# Reading a nanobody interface on NADH pyrophosphatase

The surface this nanobody covers on NADH pyrophosphatase from Bacillales has mixed chemistry. A polar loop presents lysine, histidine, aspartate and asparagine. Nearby strands expose aromatic and other hydrophobic side chains, and a helix with its adjoining loop adds a tryptophan, a proline and a tyrosine.

Target sequence: MERVDVVYALILDETEEKILMVQNIKHDNWSMPGGAVEAGETLTEAVIREAREETGLTIEAGDILAVNEAFMERFNHHTIFFTFMARVVGGEILIQDTETIADTAWMSIDEADKWMPYHKTGIRSLLEKAVPYTFQGVEKY

Starting nanobody: QLQLVESGGGLVQAGGSMRLSCAASRNITNYGMGWHRQAPGKQRELVAKILNDLISYADSVKGRFTISRDNTKNTVYLQMNSLKVEDTAVYYCAAFLFGDIAEYWGQGTQVTVSS

Modelled complex:
Amino acid sequence: MERVDVVYALILDETEEKILMVQNIKHDNWSMPGGAVEAGETLTEAVIREAREETGLTIEAGDILAVNEAFMERFNHHTIFFTFMARVVGGEILIQDTETIADTAWMSIDEADKWMPYHKTGIRSLLEKAVPYTFQGVEKY
Amino acid sequence: QLQLVESGGGLVQAGGSMRLSCAASRNITNYGMGWHRQAPGKQRELVAKILNDLISYADSVKGRFTISRDNTKNTVYLQMNSLKVEDTAVYYCAAFLFGDIAEYWGQGTQVTVSS
């Protein structure tokens, strides 16, 4: 079974009361910006790239807020999902990936929770219990 | 290992009604669920979606189709009323999480609406 890593960015607005969501066209389903990690990327490189592709924003990734795990046997994938705390450091809203993303919206945390039942304790709980992410580098001799 | 099996398709007269069922092999409470259809020569399109209390419909079926779920039976339904010839398609049940990244599909059931 192939391991697939997926990253998401929880991007707070200036008030810290809203998060940025993207509308996925296929199932008319809102989620945080994110997607699969590509070969050669770190997790934070991937989440920065996905945020730019789906929202146009440049972000800085911080701590880990959640880790989710699924086996998707039809695709022969073992998937690990990482949700990062993130903040905007540049850019303006502009969807580049228009074939998969229809829209963006700043949603209240309570509204966003309705779209993401797989975060069973809710988004506010995740924000309270962040853990450090550290890229340890490349070990060489 | 989430498996989805559609049933209830077949032949129906225009103006008639039909109910599709989608049986899941395990609990679907935390999944978004949807129905898609693919008419001959066309691309697959979303017909209806249900995620908790968030429900949406394609414009072409609003007011005629109703999606519902019974989590105790791990089943999703599509009630189709006032059927039209253009509703003829293979109907697919889908389950999804994490936007569109984690998705599961049934094998489809044929619905044919005769004039």

All structures and binding effects here are computed, with none measured in a laboratory. Numbering runs sequentially along each chain, without an antibody scheme. Each mutant is built from and compared with the incumbent, the best design so far. Replacements are always in the nanobody, and the residues they contact belong to the target.

## CDR2, CDR3 and the polar loop

Binder Lys49 and Ser56 both contact target Asp28, while Phe96 rests against His27 and Asn29. What does K49M/S56R/F96Q do?

Prediction: A large loss, with no reliable binding pose. Removing a positive charge, a hydroxyl and an aromatic ring may disrupt the fit to the loop, but their effects cannot be separated.

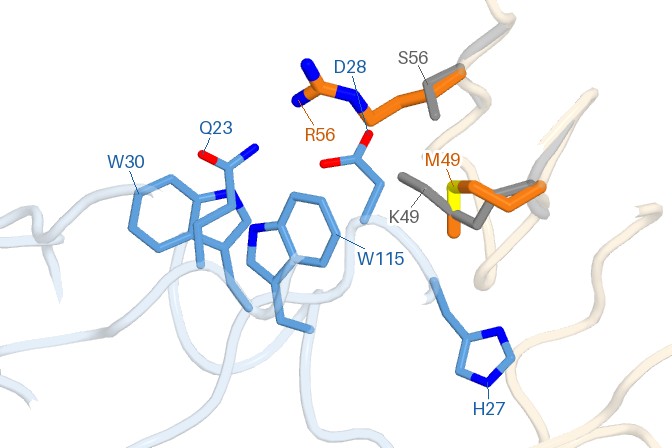
K49M and S56R overlaid on the incumbent's pose near target His27, Asp28 and Trp115, with old side chains gray, new ones orange and target residues blue. These views use one predicted model apiece and draw its polar contacts as dashes; the text counts only contacts that most of the models share.

How about L51F/F96L/G99D? Besides changing Phe96, it alters binder Leu51, which touches Trp115 and Pro117, and Gly99, whose backbone hydrogen-bonds to Asn29.

Prediction: This mutant scores far below the incumbent, and its placement is uncertain. Glycine allows backbone shapes that other residues resist, so strain in CDR3 is one possible cause.

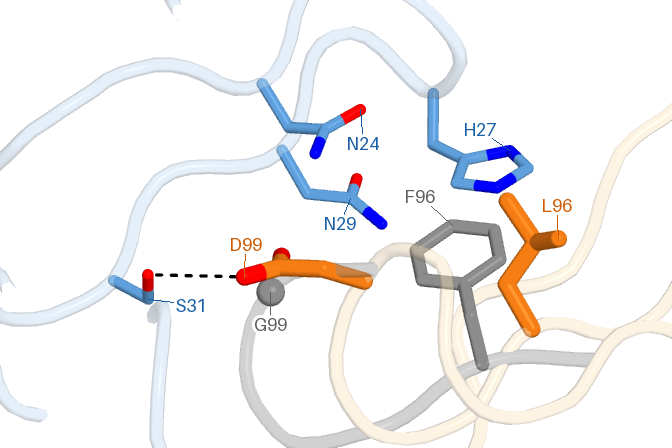
G99D and F96L beside target Asn24, His27 and Asn29.

Binder Phe98 sits among target Tyr8, Asn68, Phe81 and Tyr118, Gly99 bonds to Asn29, and Asp100 meets Asn24 and Lys26. What follows from F98L/G99S/D100A?

Prediction: The predicted loss is large, and no dependable pose emerges. Smaller side chains at 98 and 100 may leave both the aromatic cluster and the polar loop poorly covered.

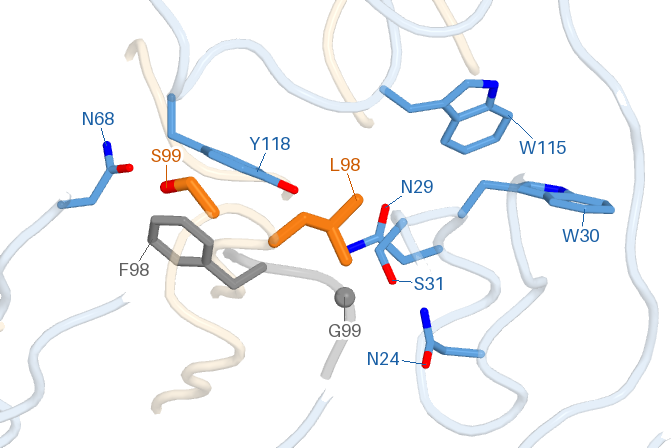
F98L and G99S superimposed on the incumbent's pose, with target Asn29, Asn68 and Tyr118.

Where does S56R/G99M/A102F land? Binder Ser56 and Gly99 hydrogen-bond to the polar loop, while Ala102 only grazes target Met72 and Phe81.

Prediction: Far below the incumbent, without a convincing pose. All three replacements add bulk, so crowding is plausible at any of them.

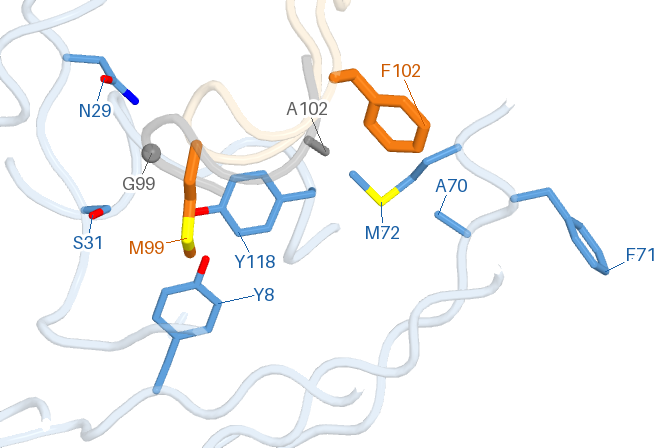
G99M and A102F with target Tyr8, Asn29 and Met72.

What happens with D100Y alone, which puts an aromatic ring where the binder's aspartate meets Asn24 and Lys26?

Prediction: A large loss, leaving the binding geometry unsettled. A small acidic group probably suits the neighborhood of target Lys26 better than a bulky, neutral ring.

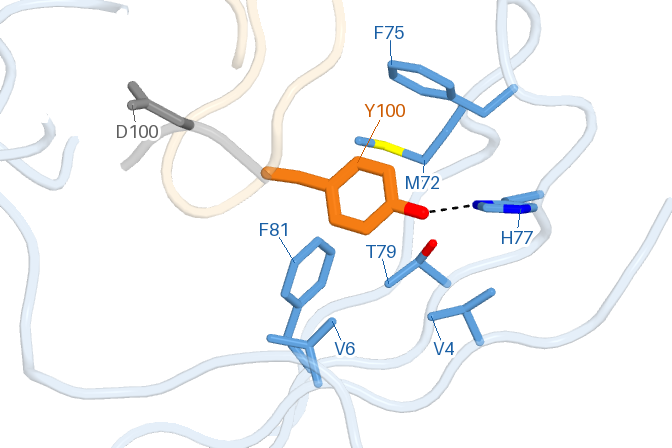
D100Y with target Val6, Met72 and Phe81.

## CDR3 and the aromatic cluster

Binder Leu97 leans against target Tyr118. How does L97M, exchanging a branched hydrophobic chain for an unbranched one, compare?

Prediction: It scores above the starting design and becomes the incumbent, so Met97 carries forward. The Tyr118 contact remains, and binder Asn30 now touches target Pro117. Flexible methionine may let the neighboring loops settle more comfortably.

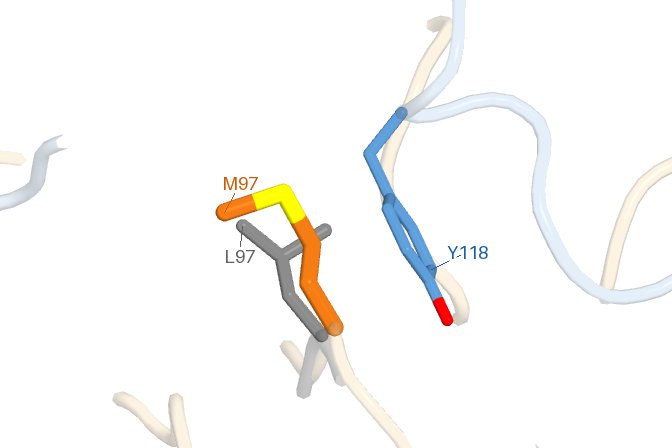
L97M beside target Tyr118.

What about F96I/F98W/E103D? Binder Phe96 lies against the polar loop, Phe98 occupies the aromatic cluster, and Glu103 makes a salt bridge to Lys26 and a hydrogen bond to His27.

Prediction: The mutant falls far below the incumbent and cannot be placed reliably. Aspartate may be too short for the bonds at 103, or tryptophan too large at 98, and losing the ring at 96 could also matter.

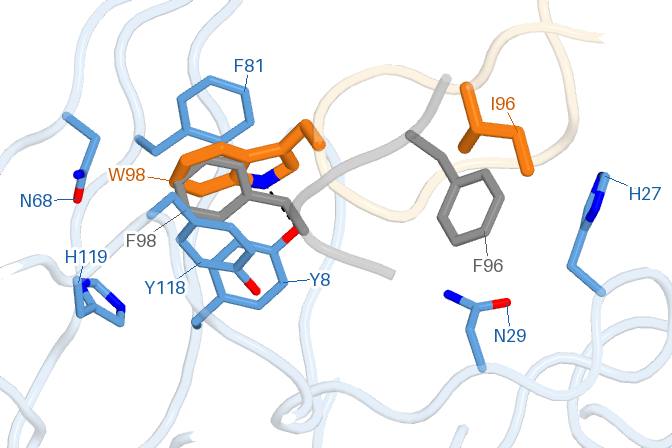
F98W and F96I among target Tyr8, His27, Phe81 and Tyr118.

Binder Leu51 contacts Trp115 and Pro117, Asn52 hydrogen-bonds to the backbone of Lys114, and Met97 touches Tyr118. How does L51W/N52L/M97F fare?

Prediction: A large loss, with no trustworthy pose. Leucine cannot form a side-chain hydrogen bond, and the added rings may crowd this end of the target's helix.

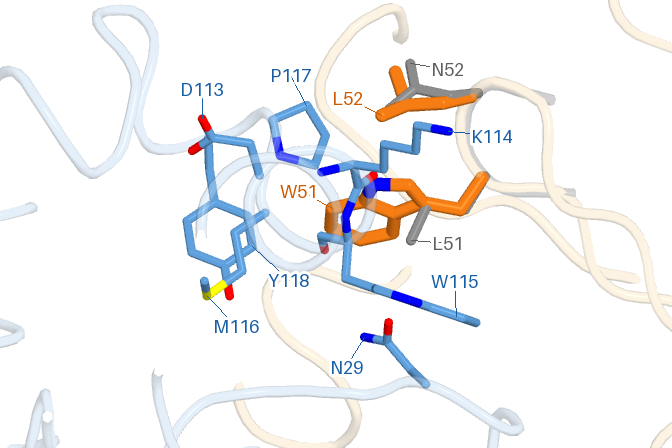
L51W and N52L laid over the incumbent's pose near target Lys114, Trp115 and Pro117.

Binder Asp100 now touches Asn24, Lys26 and His27 and hydrogen-bonds to the Lys26 backbone. What if it changes along with loop-facing Phe96 and cluster-facing Phe98, in F96W/F98L/D100L?

Prediction: This combination scores far below the incumbent, its pose unresolved. Losing the polar group at 100 or the ring at 98 could be responsible, though no replacement is isolated.

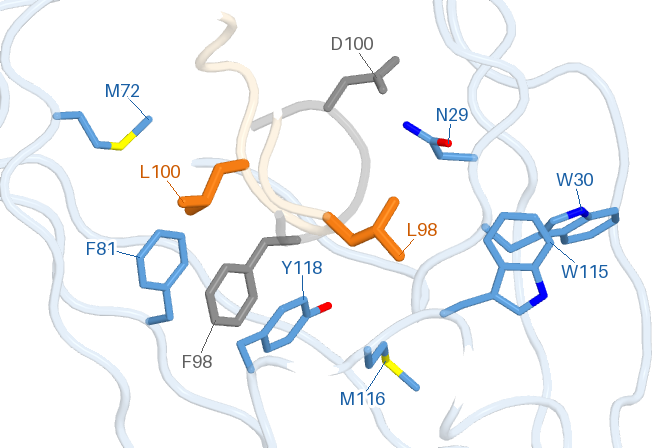
F98L and D100L with target Asn29, Phe81 and Tyr118.

M97Y/F98N/D100N changes the binder's contacts with Tyr118, the wider aromatic cluster and the polar loop. Which way does it go?

Prediction: A large loss. Tyr97 still meets Tyr118, and Asn98 keeps the backbone hydrogen bond to Tyr8 but loses Asn68. Asn100 touches only Asn24, and Gly99 no longer bonds to Asn29. CDR3 appears to stay in place with a looser fit.

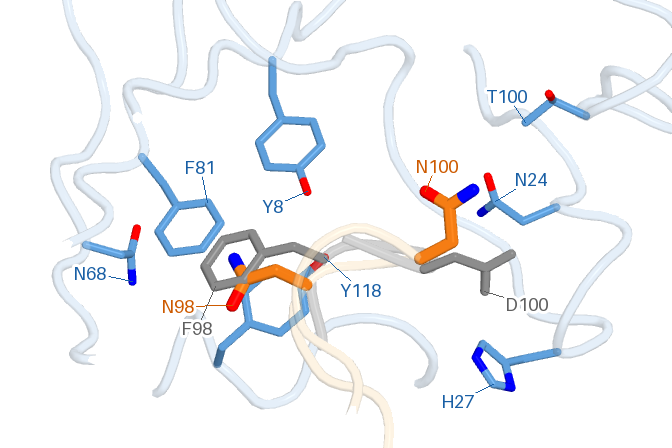
F98N and D100N near target Tyr8, Asn24, Asn68 and Phe81.

Binder Lys49, Phe96 and Asp100 all face the polar loop, touching Asp28, His27 and Lys26 respectively. What comes of K49Y/F96T/D100S?

Prediction: It lands far below the incumbent, with no clear binding arrangement. Removing two charges that complement the loop is a plausible contributor.

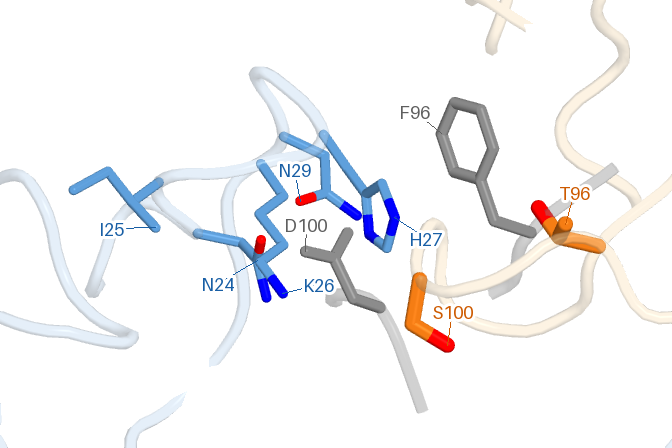
D100S and F96T beside target Lys26, His27 and Asn29.

## From CDR1 across to the strands

In CDR1, binder Asn30 rests on target Pro117. What is the effect of N30V?

Prediction: A large loss, and the pose becomes unreliable. The proline contact alone does not explain this, though the position may need a polar group.

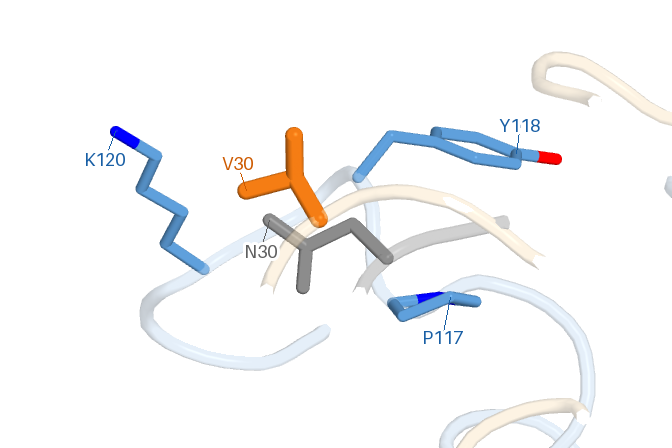
N30V near target Pro117, Tyr118 and Lys120.

And N30Q/A94T/F96N? Binder Asn30 touches Pro117, Ala94 just brushes His27, and Phe96 covers His27 and Asn29.

Prediction: The mutant scores far below the incumbent and has no dependable placement. Asparagine at 96 offers the histidine much less surface than a ring does, which may be part of the cost.

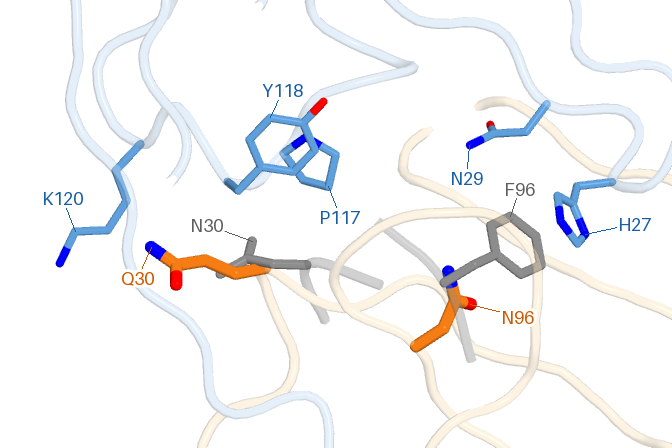
N30Q and F96N with target His27, Asn29 and Pro117.

Binder Ser56 hydrogen-bonds to target Asp28. What does S56R do on its own?

Prediction: A large loss, even though Arg56 forms a salt bridge with Asp28. Elsewhere, binder Gln1 gains a backbone hydrogen bond to Glu73, while Asn30 leaves Pro117. These contacts hardly explain the size of the drop, but accommodating the long arginine may shift the nanobody.

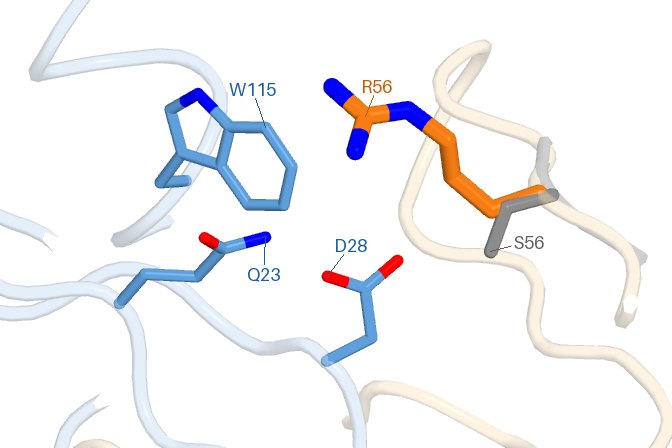
S56R beside target Gln23, Asp28 and Trp115.

How does N52G/S56T/F98V compare, given that binder Asn52 bonds to Lys114, Ser56 bonds to Asp28 and Phe98 sits in the aromatic cluster?

Prediction: Far below the incumbent, with the pose in doubt. Valine probably cannot span the surface that phenylalanine covers, and the CDR2 replacements may add to the loss.

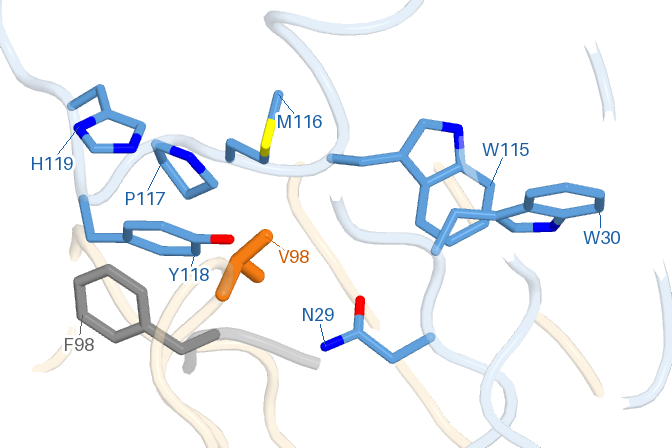
F98V overlaid on the incumbent's pose, with target Asn29, Trp115 and Tyr118.

D100E keeps the charge but lengthens the binder side chain that meets Asn24, Lys26 and His27. What difference does one methylene group make?

Prediction: A large loss, with no reliable pose. Charge alone seems insufficient here, and the carboxylate probably needs aspartate's shorter reach.

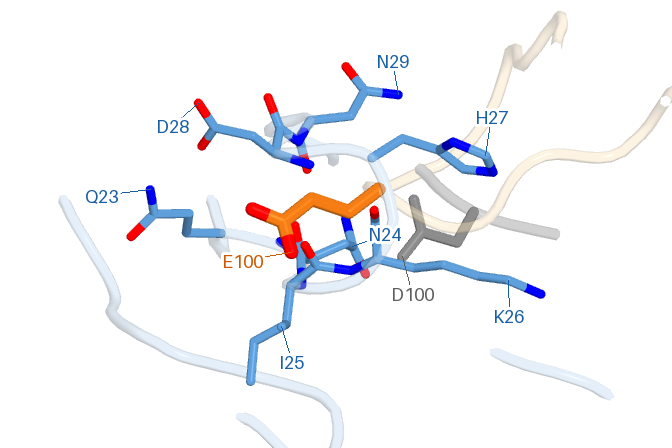
D100E superimposed on the incumbent's pose beside target Asn24, Lys26 and His27.

Binder Asn30 contacts Pro117, Phe96 lies on His27 and Asn29, and Ala102 skims Met72 and Phe81. Where does N30T/F96W/A102I land?

Prediction: It scores above the incumbent and takes its place. Ile102 packs against Met72 and Phe81, Trp96 retains His27 and Asn29, and Thr30 lightly touches Pro117, Tyr118 and Lys120. Binder Lys49 gains contact with Trp115, and Asp100 forms a salt bridge with Lys26. In exchange, binder Asn52 loses its bond to Lys114, Tyr104 leaves Met72 and Trp105 leaves Arg74. Fuller hydrophobic packing may explain the predicted gain, but the credit belongs to the combination.

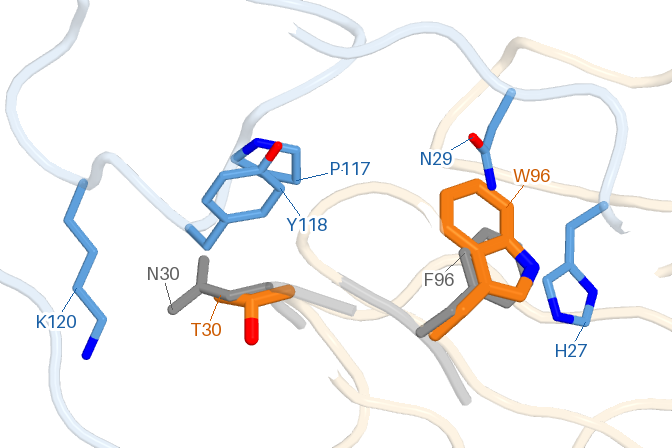
F96W and N30T with target His27, Asn29, Pro117 and Tyr118.

## What this surface wants from a binder

The best design carries N30T/F96W/L97M/A102I and scores far above the start, with a confidently modelled interface.

Final nanobody: QLQLVESGGGLVQAGGSMRLSCAASRNITTYGMGWHRQAPGKQRELVAKILNDLISYADSVKGRFTISRDNTKNTVYLQMNSLKVEDTAVYYCAAWMFGDIIEYWGQGTQVTVSS

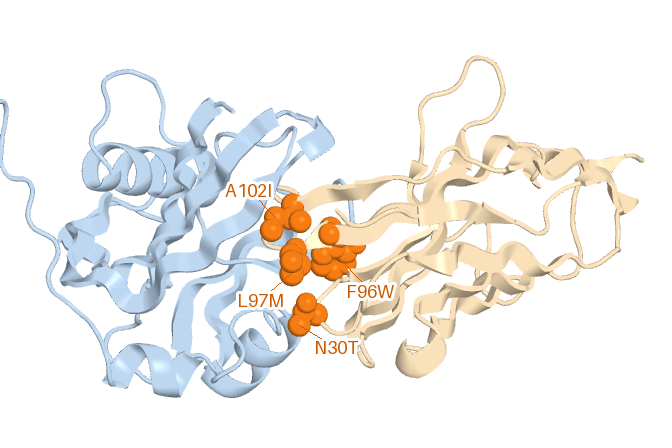
The whole final complex, with the target pale blue, the binder pale orange and side chains that differ from the start as orange spheres.

The predictions favor a CDR3 that matches both the hydrophobic and the polar parts of this surface. On the hydrophobic side, binder Met97 meets Tyr118, Phe98 occupies the aromatic cluster, Ile101 covers Val6 and Phe81, and Ile102 reaches Met72 and Phe81. Toward the polar loop, they favor an aromatic ring at 96, glycine at 99, aspartate at 100 and glutamate at 103, with both acids pairing with target Lys26.

Outside CDR3, the favored design keeps Lys49 and a small Ser56 beside target Asp28, Leu51 and Leu54 against Trp115, and a small polar residue at 30.

The clearest things to avoid are tyrosine or glutamate at 100, arginine at 56 and valine at 30, each a large predicted loss by itself. Every mutant that replaces Phe98 or Gly99, or removes the ring at 96, also scores far lower, although those replacements always come with others.